# Varying a minibinder against a cyanobacterial addiction module antitoxin

The surface covered by this 86-residue minibinder was formed by two helices, the loop between them, and a strand with its preceding loop. It belonged to an addiction module antitoxin from Cyanobacteriota, and it mixed nonpolar side chains with charged ones.

Target sequence: MPNESPLVNIDLSPESKRNLRDLAKRYRNIRSDIEPVIEQIQVGDFIGDRISGLGEEYRIYKVRVKNSNIQKGKSGGYRLIYQVESPTSVLLLTIYSKSDQEDLTANDILDIINQV

Starting binder sequence: MTLKEAWKEVARIADKADKNGGKFTKEDKAELKELMKIFENNAEESDEGYALAIMVRIQFPSGNIANAPDKSLLRTLKEAVEEARQ

A model of the two together, with the target as the first chain:
Amino acid sequence: MPNESPLVNIDLSPESKRNLRDLAKRYRNIRSDIEPVIEQIQVGDFIGDRISGLGEEYRIYKVRVKNSNIQKGKSGGYRLIYQVESPTSVLLLTIYSKSDQEDLTANDILDIINQV
Amino acid sequence: MTLKEAWKEVARIADKADKNGGKFTKEDKAELKELMKIFENNAEESDEGYALAIMVRIQFPSGNIANAPDKSLLRTLKEAVEEARQ
């Protein structure tokens, strides 16, 4: 048997890839800001608030992450929305900064899922 | 190494893996790790390189690139190379 860590794989949706390119242009600290949350998810700690209204078959979480590039005292931060597909498989559905756009609705998330 | 040279090496390694049944050698994965550091250290000079380094870190965390599924890594690299050519 392989002696591998029981880590959770995180895959990236097309929406997440597009958004990461855009965010990387604007926010130099994005890697260090999101890394702790990514590491928690990867060890099976599915942090965040479960999004209701999508049906029981969709196990989807929203987690807030500090954006250290935003001016001190301003509200905002990153939002990572991810779907738990199995105990070892996660799909990052989208990532955005609230400083750039309004929070997504349940219908917005369903649209992203249907494009995956 | 310049960013242009780094992109050429990413493309070469991705093509090599593609011709090797979609599989990377351990040595090529170690080189990719060093190339991602180059992109991270030069984020102001290449948005596409920085984005690639972030994507690799999300999918294959904390020096775990050696255990990364080859198919996911290859897909990520090929897409990034194509985007960088535009």
């Amino acid at each position: 048997m392989p002696n591998e860590s029981p880590l959770v794989n995180i895959d990236l949706s097309p929406e997440s890839k597009r958004n990461l390119r855009d965010l990387a242009k604007r926010y130099r600290n994005i890697r260090s800001d999101i890394e702790p949350v990514i590491e928690q998810i990867q060890v099976g700690d599915f942090i965040g608030d479960r999004i209701s209204g999508l049906g029981e078959e969709y196990r989807i979480y929203k987690v807030r992450v500090k954006n250290s590039n935003i001016q001190k005292g301003k509200s905002g931060g990153y939002r990572l929305i991810y779907q738990v597909e199995s105990p070892t498989s996660v799909l990052l559905l989208t990532i955005y900064s609230k400083s750039d756009q309004e929070d997504l609705t349940a219908n917005d998330i369903l649209d992203i899922i249907n494009q995956v | 190494m310049t960013l242009k040279e780094a992109w050429k090496e990413v493309a070469r390694i991705a093509d090599k893996a593609d011709k090797n049944g979609g599989k990377f050698t351990k040595e090529d994965k170690a080189e990719l790790k060093e190339l991602m550091k180059i992109f991270e250290n030069n984020a102001e000079e290449s948005d596409e390189g920085y984005a690639l380094a972030i994507m690799v870190r999300i999918q294959f965390p904390s020096g775990n690139i050696a255990n990364a599924p080859d198919k996911s890594l290859l897909r990520t690299l090929k897409e990034a190379v194509e985007e960088a050519r535009q």

Each round made one change to the running best and was compared with it. All structures and shifts in binding came from a model's predictions, and none was measured.

## Round 1: Binder Arg75

Valine in place of Arg75 in the binder was predicted to strengthen binding to the target. On helix 4, arginine had only grazed target Asp11, and valine only grazed target Lys17, while binder Ile58 lost contact with target Ile34. These contacts did not explain the gain, though removing a positive charge near Lys17 may have helped. Val75 was carried forward.

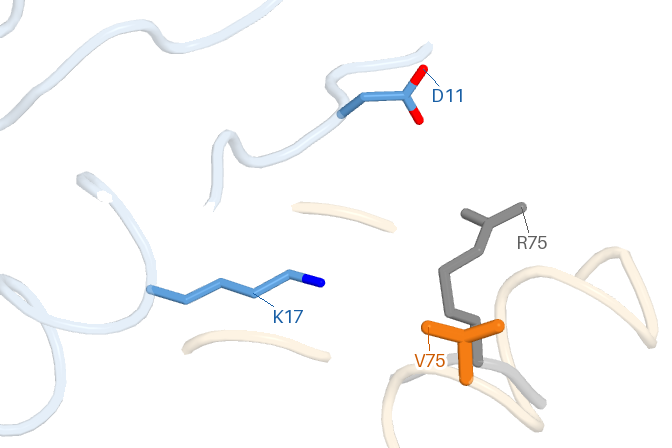
Valine (orange) in place of Arg75 (gray), with target Asp11 and Lys17 (blue). Throughout, dashed lines are the polar contacts of just the one model drawn; only those that persist from model to model count as bonds in the text.

## Round 2: Binder Tyr50

In the modelled complex, arginine in place of Tyr50 was an affinity-reducing change. From helix 3, tyrosine had lain against target Ala24, Arg28, Ile30 and Arg31, hydrogen-bonding to the backbones of both arginines. The replacement bonded to the Ala24 backbone and touched only Ala24 and Arg28. A broad, uncharged ring probably suited this positive patch better, and Tyr50 stayed.

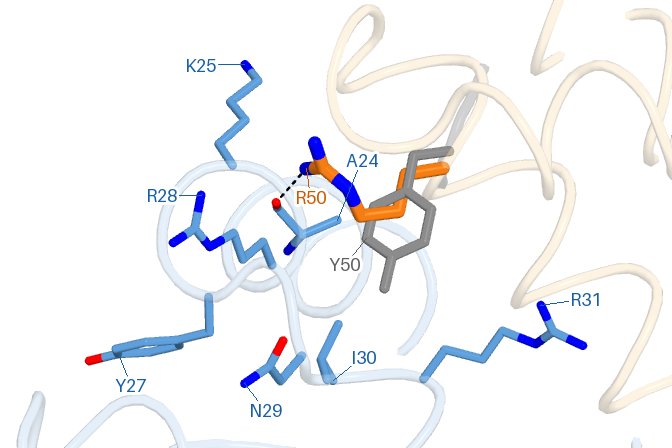
Arginine in place of Tyr50, with target Ala24, Arg28, Ile30 and Arg31.

## Round 3: Binder Ile58

For leucine in place of Ile58, the model expected binding to fall sharply. Near the end of helix 3, isoleucine had nestled among target Ile10, Leu12, Leu20 and Ile38. Leucine kept the backbone hydrogen bond to target Gln42 but lost Ile10 and Leu20. Since the two side chains are isomers that branch at different carbons, shape seemed to matter here. Ile58 was retained.

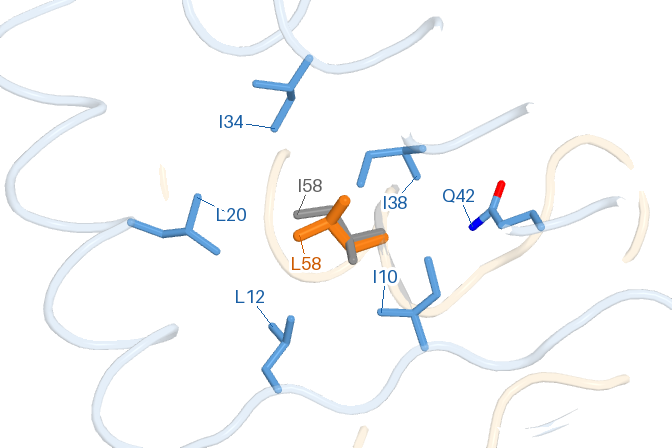
Leucine in place of Ile58, with target Ile10, Leu12, Leu20 and Ile38.

## Round 4: Binder Asp47

Once proline was put in place of Asp47, the predicted interaction was strengthened. Proline still rested against target Lys25, and the salt bridge to target Arg28 passed from Asp47 to binder Glu44. The position lay at the start of helix 3, where proline's ring can steady the backbone without breaking helical hydrogen bonds, a plausible source of the gain. Pro47 joined the running best.

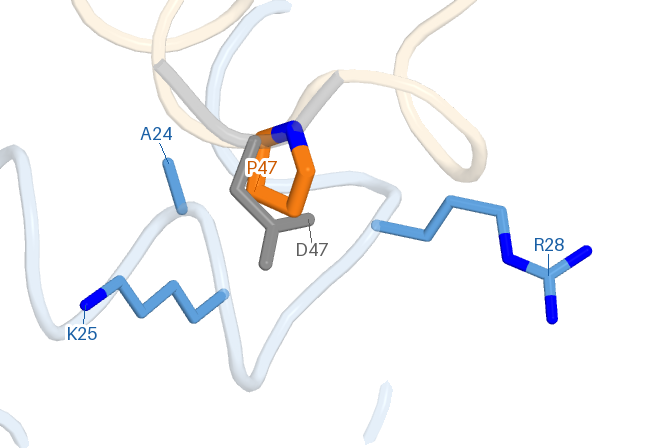
Proline in place of Asp47, with target Ala24, Lys25 and Arg28.

## Round 5: Binder Ile54

Glutamate in place of Ile54 hurt predicted binding. This helix 3 position kept its contact with target Arg31 and added target Ile34, while binder Arg57 lost a backbone hydrogen bond to target Gln42. Glutamate formed no salt bridge with Arg31, so it probably paid an uncompensated cost for bringing charge against a nonpolar surface. The change was dropped.

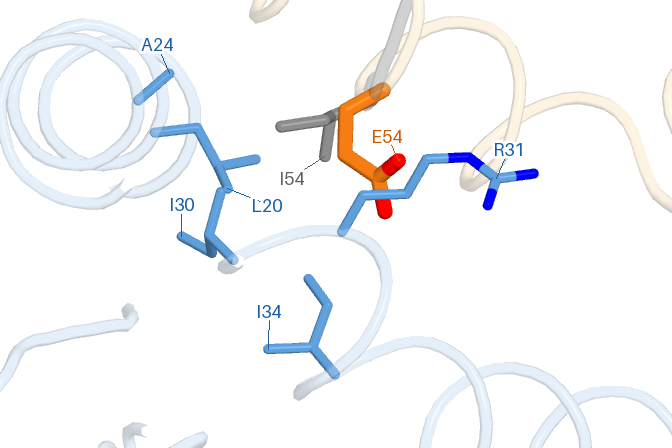
Glutamate in place of Ile54, with target Leu20, Arg31 and Ile34.

## Round 6: Binder Glu44

Introducing tyrosine in place of Glu44 left computed binding about the same. From the loop before helix 3, glutamate had formed a salt bridge with target Arg28, which tyrosine merely brushed. Binder Gln59 also lost its hydrogen bond to target Asp11. Neither link appeared essential, but with no gain, Glu44 stayed.

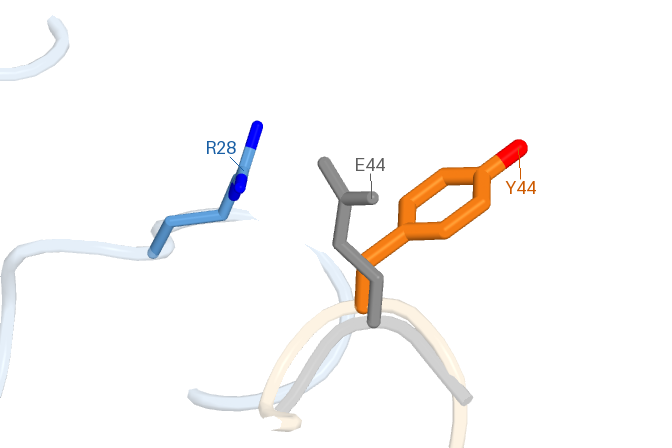
Tyrosine in place of Glu44, with target Arg28.

## Round 7: Binder Ile54

Aspartate in place of Ile54 was predicted to weaken binding greatly. As with glutamate, contact with target Arg31 survived and binder Arg57 lost its backbone bond to target Gln42. The contacts did not explain the larger penalty, but the shorter aspartate may have been less able to turn its charge toward water. Ile54 remained.

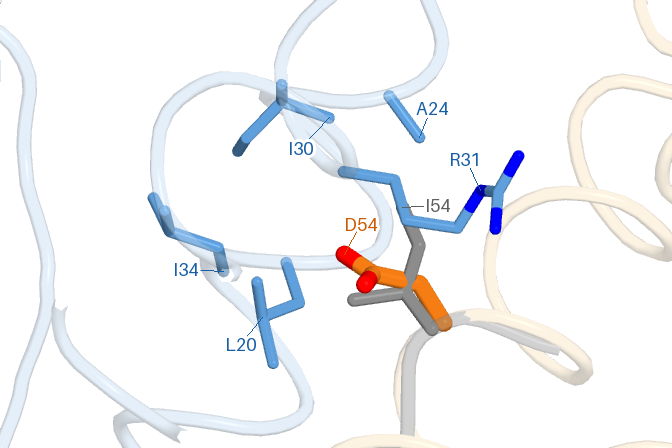
Aspartate in place of Ile54, with target Leu20, Arg31 and Ile34.

## Round 8: Binder Glu79

For the modelled complex, leucine in place of Glu79 was a strongly affinity-reducing change. Glutamate on helix 4 had made a salt bridge with target Lys17, whereas leucine hardly reached it. The bond from binder Gln59 to target Asp11 also disappeared. Leucine apparently gave up a charge pair and offered little in return, and it was discarded.

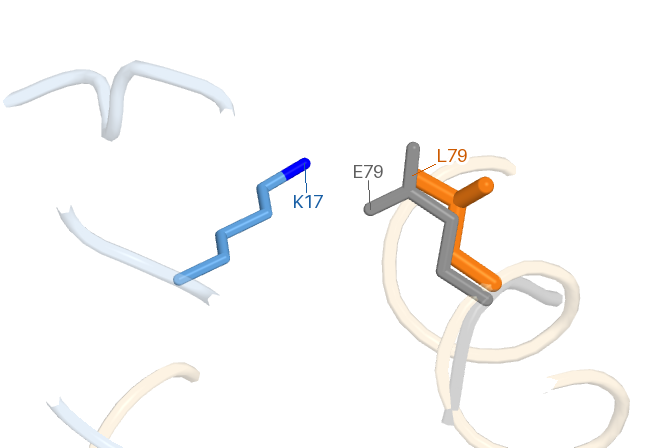
Leucine in place of Glu79, with target Lys17.

## Round 9: Binder Ile58

For tyrosine in place of Ile58, the model expected a steep fall in binding. Tyrosine left target Ile10 and Leu12 to lie along Ile34, Glu35 and Ile38, hydrogen-bonding to the target's Arg31 backbone. Binder Tyr50 also lost its packing against target Arg28. The ring was probably too bulky for the original niche, and its new contacts did not compensate. Ile58 stayed.

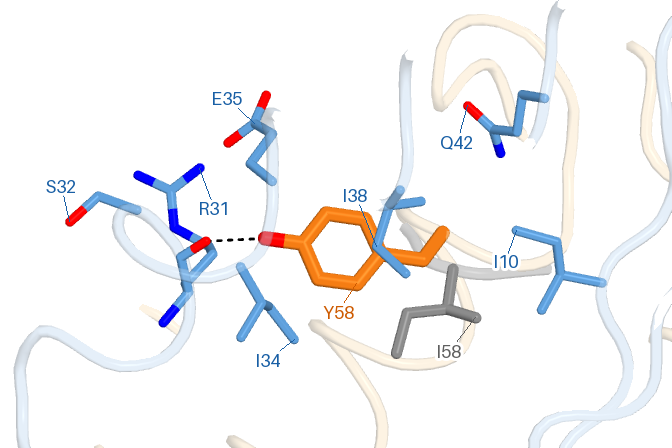
Tyrosine in place of Ile58, with target Arg31, Ile34, Glu35 and Ile38.

## Round 10: Binder Glu79

With tryptophan in place of Glu79, the predicted interaction was preserved much as in the running best. The salt bridge vanished, but the large ring spread across target Lys17, Arg18 and Arg21. Aromatic faces pair well with positive side chains, so tryptophan may have repaid the loss as leucine could not. Glu79 was kept.

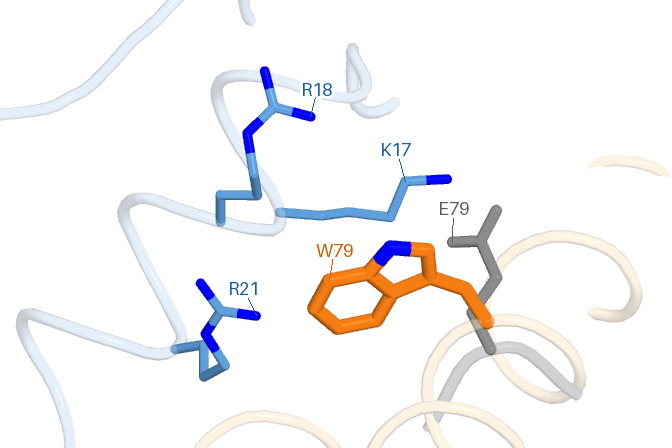
Tryptophan in place of Glu79, with target Lys17, Arg18 and Arg21.

## Round 11: Binder Ile58

Histidine in place of Ile58 badly hurt predicted binding. The model could not place this variant reliably, so no new contacts could be read. A polar ring was presumably a poor match for target Ile10, Leu12 and Ile38, which isoleucine had touched. The running best was unchanged.

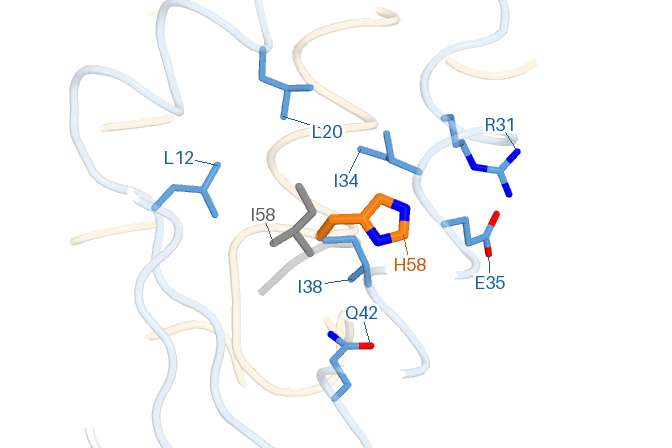
Histidine in place of Ile58, with target Leu12, Leu20, Ile34 and Ile38.

## Round 12: Binder Ala53

Introducing proline in place of Ala53 lowered computed binding by a wide margin. Alanine had made no consistent target contact. Proline met target Arg31, but the binder shifted, and its Glu40, Glu44 and Tyr50 lost interactions with target Arg31, Arg28 and Ala24, respectively. Unlike Pro47, this proline sat midway along helix 3 and probably distorted it. Ala53 remained.

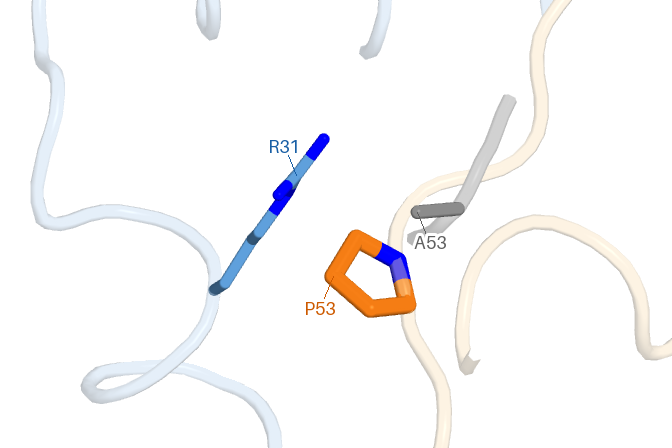
Proline in place of Ala53, with target Arg31.

## Round 13: Binder Glu83

Glutamine in place of Glu83 was predicted to leave binding roughly as it was. Both side chains leaned from helix 4 against target Arg21, suggesting that this contact did not need a negative charge. Binder Gln59 again lost its bond to target Asp11. The change was not adopted.

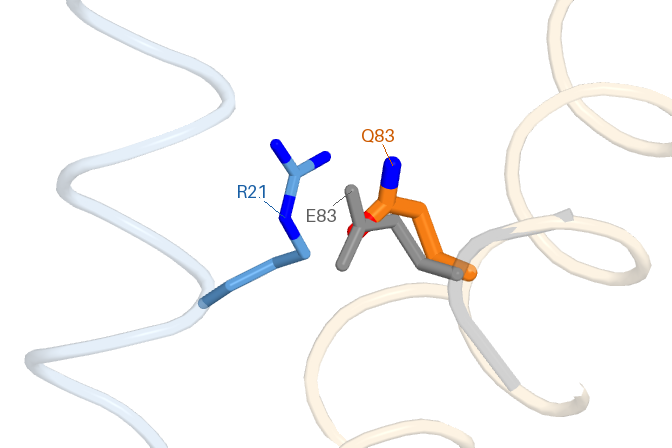
Glutamine in place of Glu83, with target Arg21.

## Round 14: Binder Phe60

In the modelled complex, serine in place of Phe60 was a strongly affinity-enhancing change. Phenylalanine, in the loop after helix 3, had no lasting target contact, and serine only skimmed target Gln42. Binder Arg57 exchanged its backbone hydrogen bond to Gln42 for a side-chain one. These small differences hardly explained so large a gain, though shedding bulk may have let the loop settle better. Ser60 was carried forward.

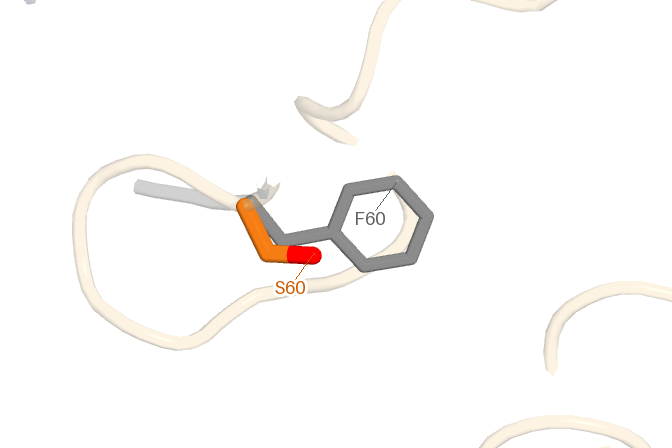
Serine in place of Phe60, with no target residue near enough to draw.

## Round 15: Binder Val75

For methionine in place of Val75, the model expected binding to hold. Like valine, methionine made only glancing contact with target Lys17. This fitted the idea that round 1 owed more to removing arginine than to valine's particular shape. Val75 stayed.

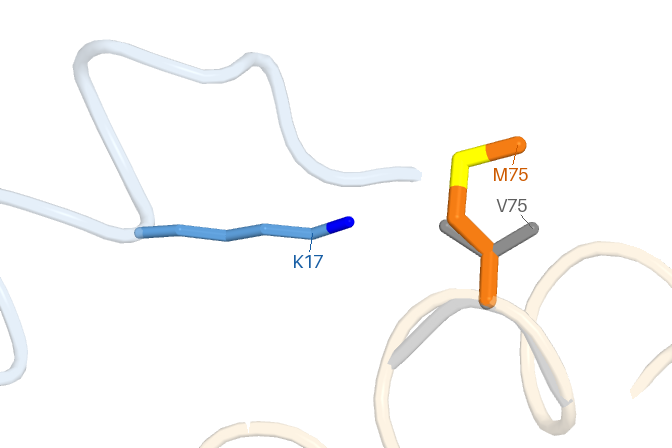
Methionine in place of Val75, with target Lys17.

## Round 16: Binder Gln59

Once methionine stood in place of Gln59, the predicted interaction was largely preserved. At the end of helix 3, glutamine had bonded to target Asp11 and pressed against Leu12, whereas methionine touched these and two other target residues only lightly. New hydrogen bonds from binder Ser72 and Thr76 to target Asp11 and Lys17, respectively, may have compensated. Gln59 was retained.

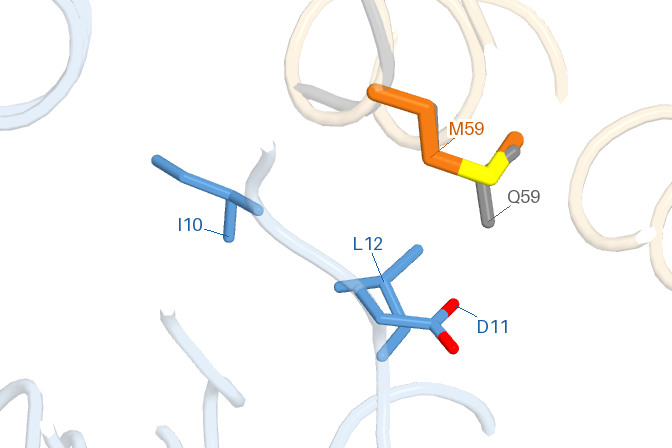
Methionine in place of Gln59, with target Ile10, Asp11 and Leu12.

## Round 17: Binder Thr76

Glutamine in place of Thr76 severely hurt computed binding. Threonine on helix 4 had scarcely touched target Lys17, and the variant gave no trustworthy bound arrangement, so the contacts offered no explanation. The longer side chain may simply have lacked room. Thr76 was kept.

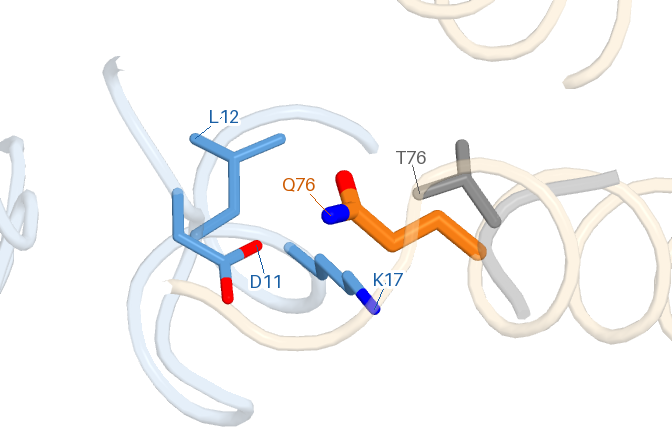
Glutamine in place of Thr76, overlaid on the running best's pose, with target Asp11, Leu12 and Lys17.

## Round 18: Binder Arg57

Introducing tyrosine in place of Arg57 left predicted binding essentially intact. Arginine on helix 3 had formed a salt bridge with target Glu35 and a hydrogen bond with target Gln42, but sat near the like charge of target Arg31. Tyrosine lay against target Arg31, Glu35 and Ile38. Added packing and relief from repulsion perhaps balanced the lost polar links. Arg57 stayed.

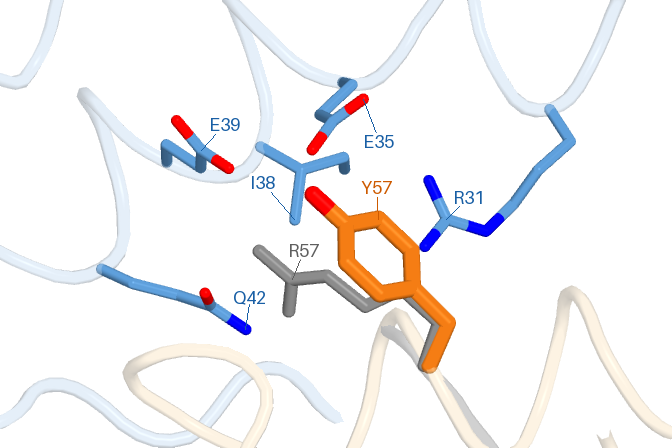
Tyrosine in place of Arg57, with target Arg31, Glu35, Ile38 and Gln42.

## What this target wants from a binder

The best design overall came from round 14 and carried Val75, Pro47 and Ser60. Its interface was confidently modelled, and its predicted binding was far better than the starting design's.

Final binder sequence: MTLKEAWKEVARIADKADKNGGKFTKEDKAELKELMKIFENNAEESPEGYALAIMVRIQSPSGNIANAPDKSLLVTLKEAVEEARQ

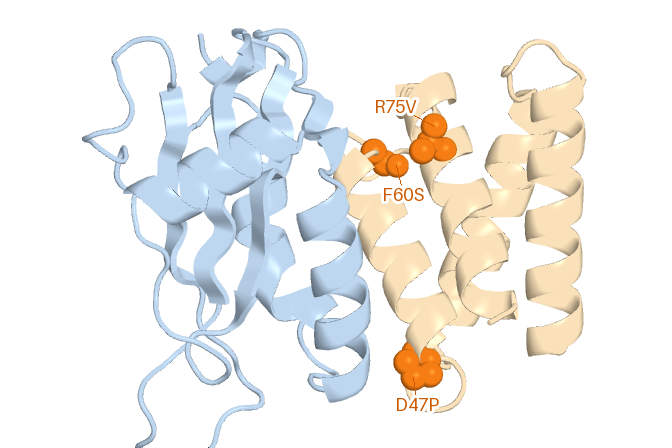
The final complex, with the target pale blue, the binder pale orange and side chains that differ from the start as orange spheres.

Binder helix 3 carried most of the interface. The predictions favored isoleucine at 58 against target Ile10, Leu12 and Ile38, tyrosine at 50 along the target's Ala24 to Arg31 stretch, and a nonpolar side chain over an acid at 54. Binder Met55 also covered target Leu12, Lys17 and Leu20, but was never varied.

Around this core, the predictions accepted either a salt bridge or aromatic packing at binder positions 57 and 79, and tolerated the changes tried at 44, 59 and 83. They favored proline at 47, a small polar serine at 60 and an uncharged side chain at 75. They argued against reshaping Ile58, placing arginine at 50 or acids at 54, putting proline in the middle of helix 3, lengthening Thr76 to glutamine, and giving up the salt bridge to target Lys17 without replacement contacts.